# Reading a nanobody interface with an iron-sulfur flavoprotein

The target is an iron-sulfur flavoprotein from Methanomicrobia, possibly a single domain of it.

Target sequence: MKIVGISSSPRGKNSNTLKLLDAALEGAEKAGAEVESIDVAKLKVKYCTACNKCQETGVCSIKDDYNGVLEKLLDADGIIWSSPNYITNVTAQLKTVFDRSPLVIHEQLFDGKCGLSLTTAGSDELDFVLGIMDNFMLHCGGNSIGGVGCAVARGPEAMEVAIEKSRDKGKDLVEAIKEKRKYPEQEAVHEAWREHFKYVILANKEQWTHNCDYWIEKGWMKV

Starting nanobody: EVQLVESGGGLVQPGGSLRLSCAASGFTKDLRYMAWFRQAPGKEREGVSGIRPSSGSTYYADSVKGRFTISSDNAKNTVYLQMNSLRPEDTAVYYCARGLGDPGVTDPELVSPYWGKGTLVTVSS

Co-folded model of the target and the binder:
């Protein structure tokens, strides 16, 4: 079983959010997972150009670090998303990865994967930032077991509690995958997104041939 | 750690046959797309053949169509290239690569960072 953790803070090792990610990865590793951490803030991920070549070919045409990140995410059973709160959102570094992922949402490429989300903020908006990461995972066909947030202004004791919660959440991610945990409310979301993208792909079937071929192979669409 | 290991290269006379193998390890998921590329002396690396293991869909460069056959064994994470009716112009180092994209349209620079070391094929009398 493989779990990939994504860190996205430009502060690197000085990030409070990284403390939560390291704890969650430790918890997952102690539960028997192989873990890997990817710091996307250190990578070259250019802006999406909305060219839609990925829908035609199955790969982004921009020659930078994005395709390597996507390969690792697709090889994982579980994904741990993390970002500090930067202006009521994830960091630009993480958002750029999301923006480069229209293939992932079109083809529901996180189907069968499970994730969790981690954030820190100065004082507020934890649920909003967690929701952005959870929604990306969910709308791309994956499941979420929730997340952990910490408002750093609450002091070091609150941070220690959040670190322990993150370790426990990382362990629970591995257990959720092992037991093939059921998510009936999330399945309803997946069915709605599959229905939506069925129409989108059918409307573009002449050009977006990779989308169409993949959907036929998955049994989600007929010729 | 992720590895792609090619084998089966060698010296063969024109009209001969060779079978190349590419063993993938360190991946936790089945092979998504696998491709064979080759690089002749003084030339750029070019696509030879590709396969989508889940569907069995295949691609062949025009120069090898009808002579080469790509196949996969998903249980072993292994891809094969059967090369028949070999010609001197098939002389090259042959590389396998794991990619995200459709084998018929995959640019070697868009293939993932996972490449093998290559295996030399020499076709000479």
């Amino acid at each position: 079983m493989k779990i990939v953790g994504i860190s996205s803070s430009p502060r690197g090792k000085n990030s409070n959010t990284l403390k939560l990610l390291d704890a969650a990865l430790e918890g997952a590793e102690k539960a028997g997972a192989e873990v890997e951490s990817i710091d996307v803030a250190k990578l070259k991920v250019k802006y999406c150009t909305a060219c839609n070549k990925c829908q035609e070919t199955g790969v982004c045409s921009i020659k930078d670090d994005y395709n390597g990140v996507l390969e690792k995410l697709l090889d994982a059973d579980g994904i741990i998303w993390s970002s500090p709160n930067y202006i009521t959102n994830v960091t630009a570094q993480l958002k750029t990865v999301f923006d480069r992922s229209p293939l992932v949402i079109h083809e529901q490429l996180f189907d069968g994967k499970c994730g969790l989300s981690l954030t820190t903020a100065g004082s507020d908006e934890l649920d909003f930032v967690l929701g952005i990461m959870d929604n990306f995972m969910l709308h791309c066909g994956g499941n979420s077991i929730g997340g952990v947030g910490c408002a750093v202004a609450r002091g070091p004791e609150a941070m220690e509690v959040a670190i322990e919660k993150s370790r426990d959440k990382g362990k629970d991610l591995v257990e959720a995958i092992k037991e093939k945990r059921k998510y009936p409310e999330q399945e309803a979301v997946h069915e709605a997104w599959r229905e939506h993208f069925k129409y989108v792909i059918l409307a573009n079937k002449e050009q977006w041939t990779h989308n169409c071929d993949y959907w036929i192979e998955k049994g989600w669409m007929k010729v | 750690e992720v590895q792609l290991v090619e084998s089966g290269g060698g010296l063969v006379q024109p009209g001969g046959s060779l079978r190349l193998s590419c063993a993938a390890s360190g991946f936790t998921k089945d092979l998504r797309y696998m491709a064979w590329f080759r690089q002749a002396p003084g030339k750029e690396r070019e696509g030879v053949s590709g396969i989508r293991p889940s569907s069995g869909s295949t691609y062949y460069a025009d120069s090898v169509k009808g002579r080469f056959t790509i196949s996969s064994d998903n249980a072993k994470n292994t891809v094969y290239l059967q090369m028949n009716s070999l010609r001197p112009e098939d002389t090259a180092v042959y590389y396998c690569a794991r990619g995200l994209g459709d084998p018929g349209v995959t640019d070697p620079e868009l293939v993932s960072p996972y490449w093998g070391k290559g295996t030399l094929v020499t076709v000479s009398s």

The site spans a target loop around Val59 and Lys63, an acidic patch formed by Glu71, Asp75 and Asp77, and a helical stretch bearing His210 and Glu217. Numbering runs sequentially along each chain, without an antibody scheme.

Every structure and binding effect here is computed rather than measured. Each variant makes swaps in the nanobody's binding loops (CDRs) and is compared with the reference, the best design so far.

## 1. Gly101Met, Glu109Lys

In CDR3, Gly101 grazes target Thr57, Gly58 and Val59, while Glu109 forms a salt bridge with target Lys63. The variant is computed to be strongly unfavorable and is dropped. It has no reliable binding pose, perhaps because methionine crowds the target loop or lysine turns attraction into repulsion.

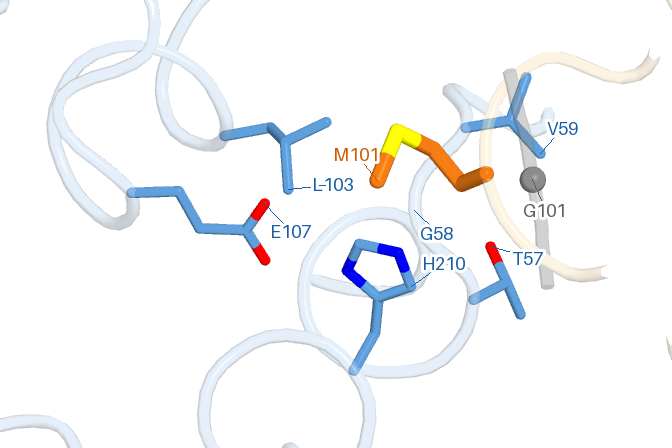
Gly101Met overlaid on the reference pose, with the old side chain gray, the new one orange and target residues, including Thr57, Gly58 and Val59, blue. Throughout, dashed lines are the polar contacts of just the one model drawn; the text goes by what most predictions agree on, which may be fewer bonds.

## 2. Arg32Leu, Arg52His, Val105Trp, Tyr114Asp

Arg32, Val105 and Tyr114 rest against target Leu74, Thr57 and Glu71, respectively, and Arg52 pairs with target Glu217. These swaps are expected to reduce affinity sharply, so the reference stands. No dependable pose emerges. Histidine may weaken the charge pairing, and aspartate could repel target Glu71.

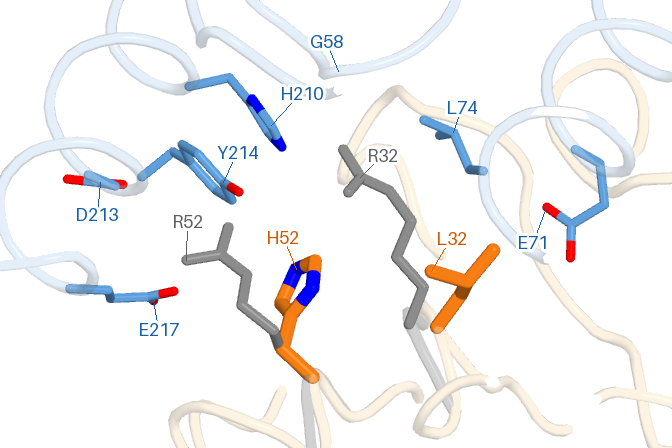
Arg32Leu and Arg52His overlaid on the reference pose, with target Leu74 and Glu217.

## 3. Tyr33Asp, Leu100Ile, Gly101Arg, Glu109Asp

Tyr33 hydrogen-bonds to target His210, and Leu100 nestles among target Val59, Asn67, Leu70 and Glu71. Gly101 skims the target loop, where Glu109 meets target Lys63. The variant underperforms badly in silico and is discarded. Its placement is uncertain, though arginine may not fit where glycine sat.

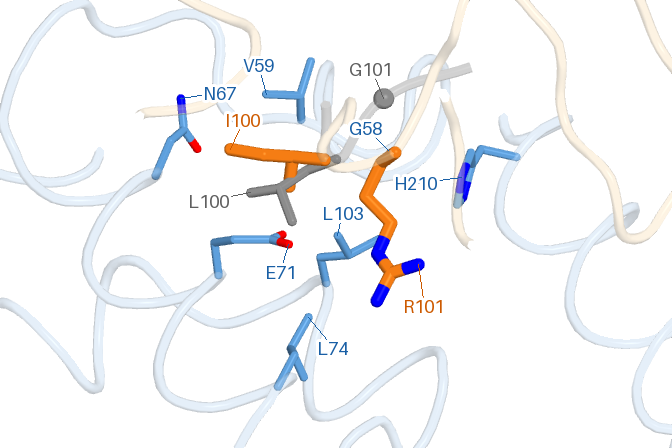
Gly101Arg and Leu100Ile with target Gly58, Val59, Asn67 and Glu71.

## 4. Phe27Tyr, Arg32Lys, Glu109Leu, Tyr114Trp

In CDR1, Phe27 touches target Asp75 and Arg32 touches target Leu74. In CDR3, Glu109 pairs with target Lys63 and Tyr114 leans on target Glu71. This set is computed to be highly unfavorable, leaving the reference unchanged. No convincing pose is found, but leucine's inability to form a salt bridge is one plausible cost.

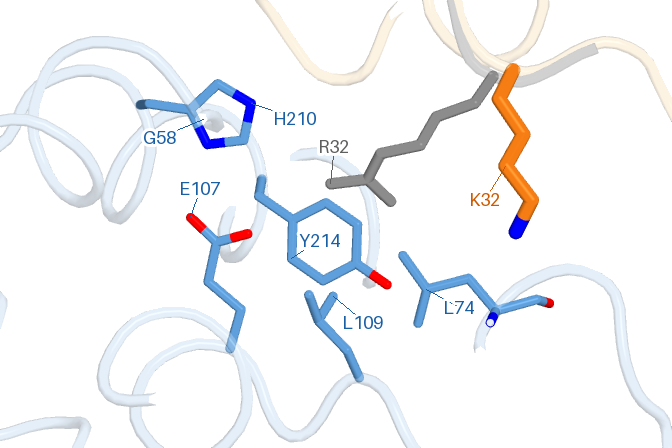
Arg32Lys overlaid on the reference pose, with target Leu74, His210 and Tyr214.

## 5. Phe27Tyr, Thr106Ile, Glu109Asp, Tyr114Arg

Phe27, Glu109 and Tyr114 contact target Asp75, Lys63 and Glu71, respectively, while Thr106 in CDR3 has no stable partner. The variant outperforms the starting design in silico and becomes the reference.

Tyr27 lies against target Lys2 and hydrogen-bonds to target Asp77, Asp109 keeps the salt bridge, and Ile106 remains unengaged. Arg114 pairs with target Glu71, despite nearby target Lys72. Elsewhere, binder Arg32 gains a salt bridge to target Asp75 as binder Thr28 loses its hydrogen bonds there. Better matching of the acidic patch may explain the gain, though no swap is isolated.

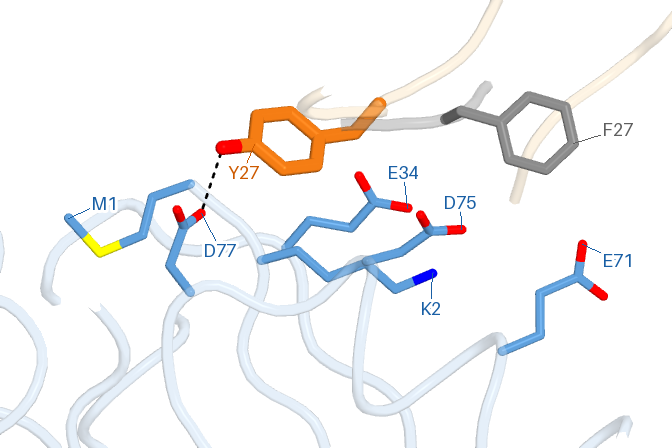
Phe27Tyr with target Lys2, Asp75 and Asp77.

## 6. Asp102Gly, Asp109Glu

In CDR3, Asp102 makes a backbone-to-backbone hydrogen bond with target Thr57 and touches target His210, while Asp109 pairs with target Lys63. Together the swaps are expected to enhance affinity, and both enter the reference.

Gly102 keeps the backbone bond and Glu109 the salt bridge. Binder Gly101 adds a backbone bond to target Gly58, while binder Val105 leaves target Thr57. Glycine's flexibility may let the backbones align more closely, although the longer glutamate could also contribute.

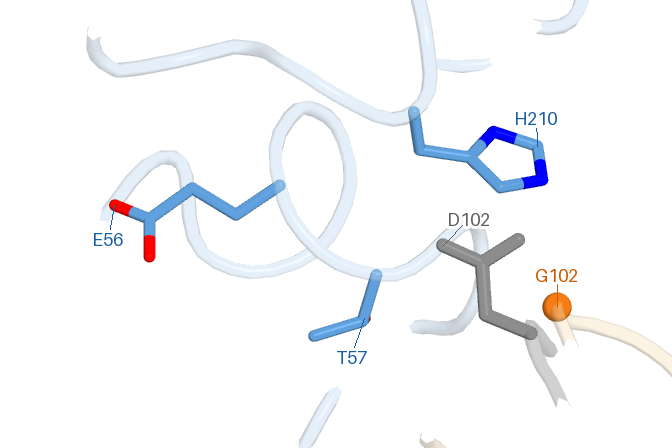
Asp102Gly with target Glu56, Thr57 and His210.

## 7. Tyr27Phe, Leu100Trp

In the current reference, Tyr27 has no persistent contact, and Leu100 still sits among target Val59, Asn67, Leu70 and Glu71. The variant underperforms severely in silico and is set aside. Without a trustworthy pose, the effect of tryptophan's bulk cannot be separated from that of the lost hydroxyl.

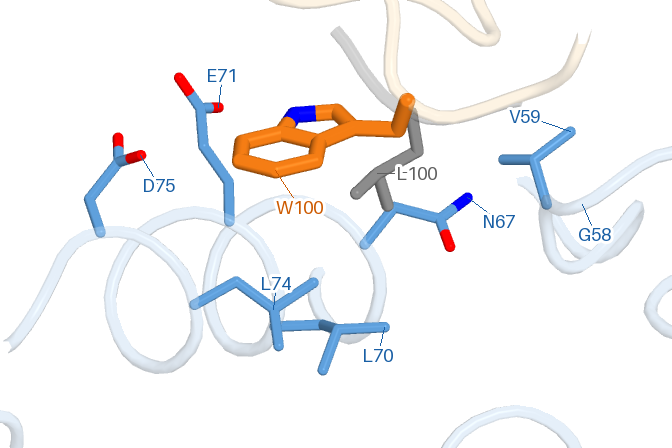
Leu100Trp with target Val59, Asn67, Leu70 and Glu71.

## 8. Leu100Trp, Arg114Tyr

Leu100 lies between target Val59 and the Glu71 helix, and Arg114 no longer holds a steady contact. Affinity is expected to stay about the same, so the reference is retained.

Trp100 covers target Val59, Asn67, Gly68 and Glu71, and both it and binder Ser112 hydrogen-bond to that glutamate. Binder Tyr33 and Val105 regain target His210 and Thr57, respectively. However, binder Arg32 loses its salt bridges to target Glu71 and Asp75, and binder Ser55 slips off target Glu217. Gains and losses plausibly cancel.

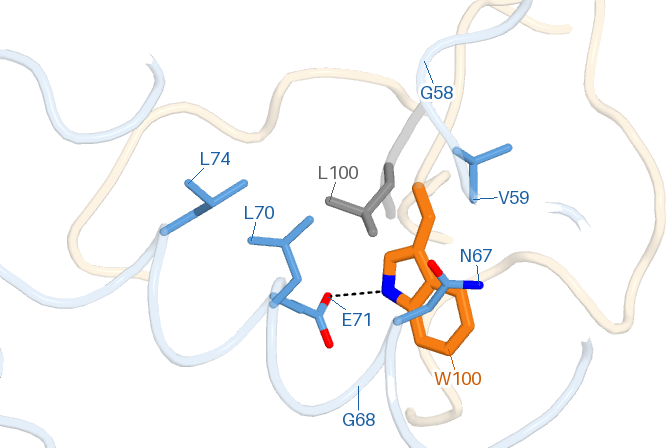
Leu100Trp with target Val59, Asn67, Gly68 and Glu71.

## 9. Arg52Met, Leu100Phe, Gly101Tyr, Val105Leu

Arg52 in CDR2 pairs with target Glu217, Leu100 and Val105 touch target Val59, and Gly101 bonds to the backbone of target Gly58. Computed to be very unfavorable, the variant is not kept. Its pose is unresolved; the lost charge or the added CDR3 bulk could be responsible.

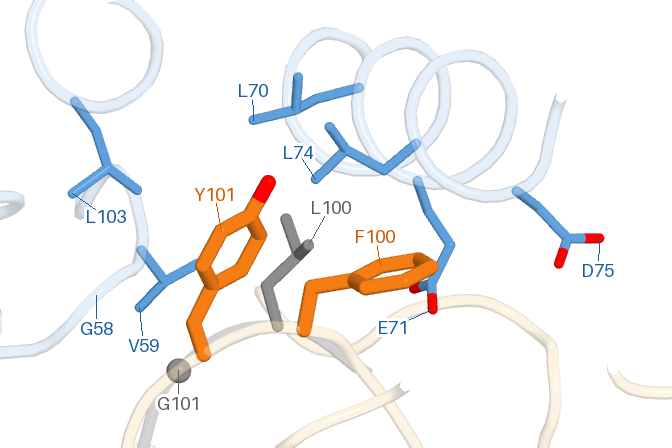
Leu100Phe and Gly101Tyr with target Gly58, Val59, Leu70 and Glu71.

## 10. Tyr33Ser, Leu100Trp

Tyr33 in CDR1 has no lasting contact in the reference, while Leu100 occupies its niche by target Val59 and Glu71. The pair is expected to reduce affinity greatly, and the reference stays.

Ser33 is also unengaged. Trp100 now rests on target Leu74, and binder Gly101 loses its bond to target Gly58. This suggests that the large ring fails to settle into leucine's niche in this setting.

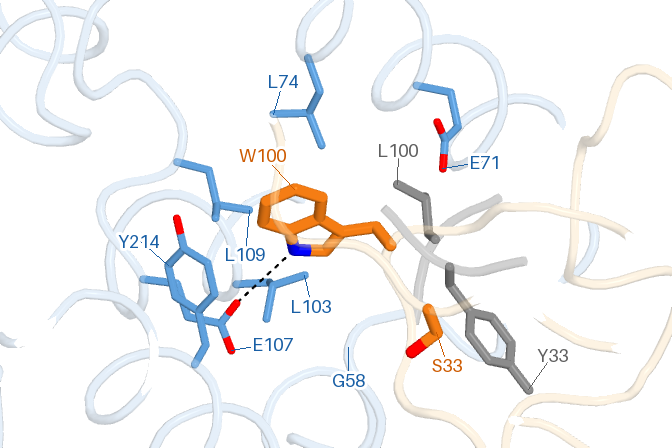
Leu100Trp and Tyr33Ser with target Gly58, Glu71 and Leu74.

## 11. Thr28Ser, Ser55Asn, Arg98Lys, Glu109Tyr

Thr28 in CDR1 brushes target Asp75, and Ser55 in CDR2 touches target Glu217. In CDR3, Arg98 and Glu109 form salt bridges with target Asp75 and Lys63, respectively. In silico, the variant underperforms by a wide margin and is dropped. It cannot be placed reliably. Tyrosine removes a complementary charge, and lysine may not reproduce arginine's reach.

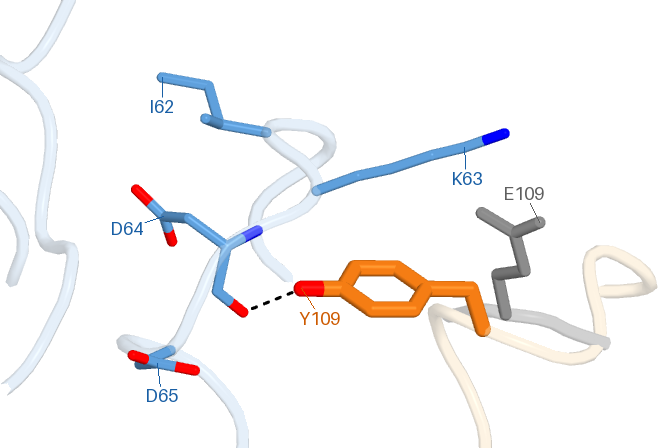
Glu109Tyr with target Ile62, Lys63, Asp64 and Asp65.

## 12. Tyr33Ser, Ser54Asn, Leu100Trp, Arg114Tyr

Ser54 in CDR2 hydrogen-bonds to target Glu217, Leu100 sits by target Val59 and Glu71, and Tyr33 and Arg114 lack stable partners. The combination is computed to be favorable and becomes the reference.

Asn54 keeps the hydrogen bond, Ser33 stays unengaged, and Tyr114 only grazes target Lys72. Trp100 sits as in variant 8, with it and binder Ser112 bonding to target Glu71. Binder Arg32, Ser55 and Gly101 lose interactions with target Glu71, Glu217 and Gly58, respectively.

Adding Ser54Asn and Arg114Tyr thus rescues variant 10. Tryptophan seats this way in both variants that pair it with Tyr114, hinting at indirect support. The contacts do not clearly explain the advantage over variant 8.

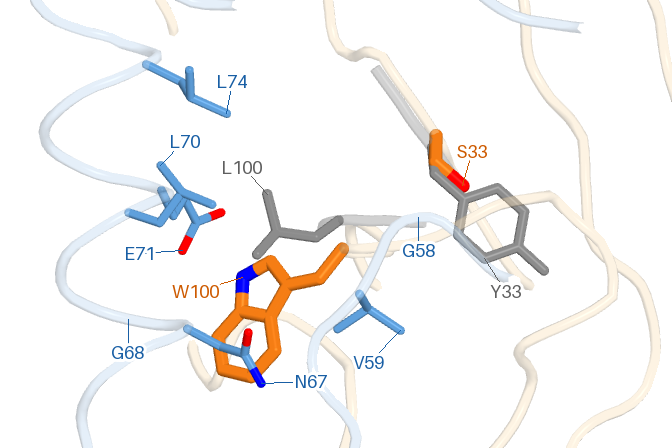
Leu100Trp and Tyr33Ser with target Val59, Asn67, Gly68 and Glu71.

## 13. Asn54Ser, Leu110Val

Asn54 bonds to target Glu217, and Leu110 in CDR3 lies against target Lys63. These swaps are expected to reduce affinity substantially, so neither is kept. No clear pose results. The shorter side chains may fall short of their partners, although serine reached target Glu217 in the previous reference.

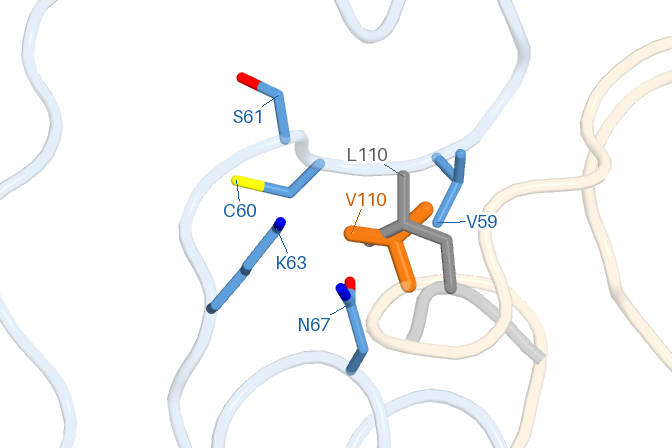
Leu110Val with target Ser61, Lys63 and Asn67.

## 14. Arg52Lys, Ser55Lys, Gly102Arg, Leu110Gln

Arg52 pairs with target Glu217, which Ser55 just reaches. Gly102 bonds to the backbone of target Thr57, and Leu110 flanks target Lys63. The result is computed to be markedly unfavorable, and the reference holds. With the pose undetermined, lost flexibility at binder position 102 and lost hydrophobic packing at 110 are only possible causes.

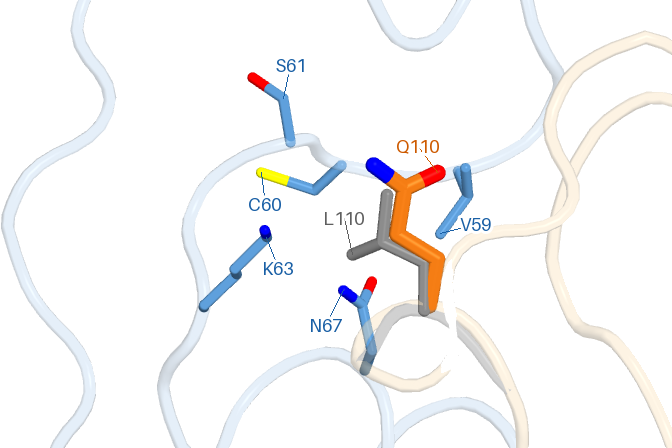
Leu110Gln overlaid on the reference pose, with target Ser61, Lys63 and Asn67.

## 15. Ser55Gly, Trp100Leu, Gly102Leu, Val105Ile

Ser55 skims target Glu217, Trp100 spans target Val59, Asn67, Gly68 and Glu71, Gly102 bonds to target Thr57, and Val105 touches target Val59. The variant underperforms heavily in silico and is discarded. No credible pose is obtained. Leucine served at position 100 earlier but cannot make tryptophan's hydrogen bond, and replacing Gly102 may strain CDR3.

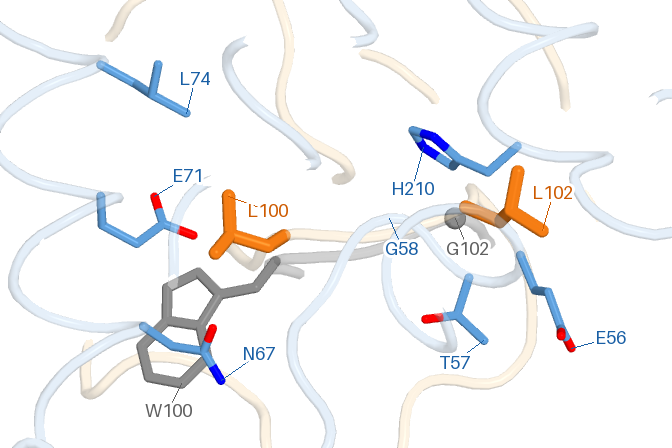
Trp100Leu and Gly102Leu with target Thr57, Asn67 and Glu71.

## What this target wants

Variant 12 is the best design overall and far outperforms the start in silico. It carries Phe27Tyr, Tyr33Ser, Ser54Asn, Leu100Trp, Asp102Gly and Thr106Ile.

Final nanobody: EVQLVESGGGLVQPGGSLRLSCAASGYTKDLRSMAWFRQAPGKEREGVSGIRPNSGSTYYADSVKGRFTISSDNAKNTVYLQMNSLRPEDTAVYYCARGWGGPGVIDPELVSPYWGKGTLVTVSS

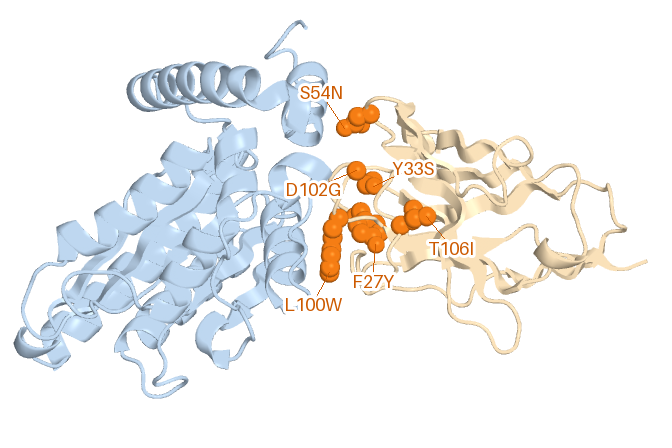
The final complex, with the target pale blue, the binder pale orange and side chains that differ from the start as orange spheres.

The predictions favor positive side chains facing the target's acids: binder Lys29 at target Asp77, binder Arg32 at target Asp75, binder Arg98 at target Glu71 and Asp75, and binder Arg52 at target Glu217. Hydrogen-bond donors complement them, with binder Thr28, Asn54 and Ser112 reaching target Asp75 (its backbone), Glu217 and Glu71, respectively. Around target Lys63, they favor acids at binder positions 107 and 109, with leucine at 110.

At the center, the models favor hydrophobic side chains at binder positions 100 and 105 against target Val59, and glycines at 101 and 102 beside the target's backbone. Tryptophan at 100 depends on context, holding up only in variants that also carry Tyr114.

The predictions argue against bulky replacements for those glycines, removing the acid at binder position 109, and replacing binder Arg52 or Leu110. Each of these changes came with other swaps, so the cautions are recurring patterns rather than isolated effects.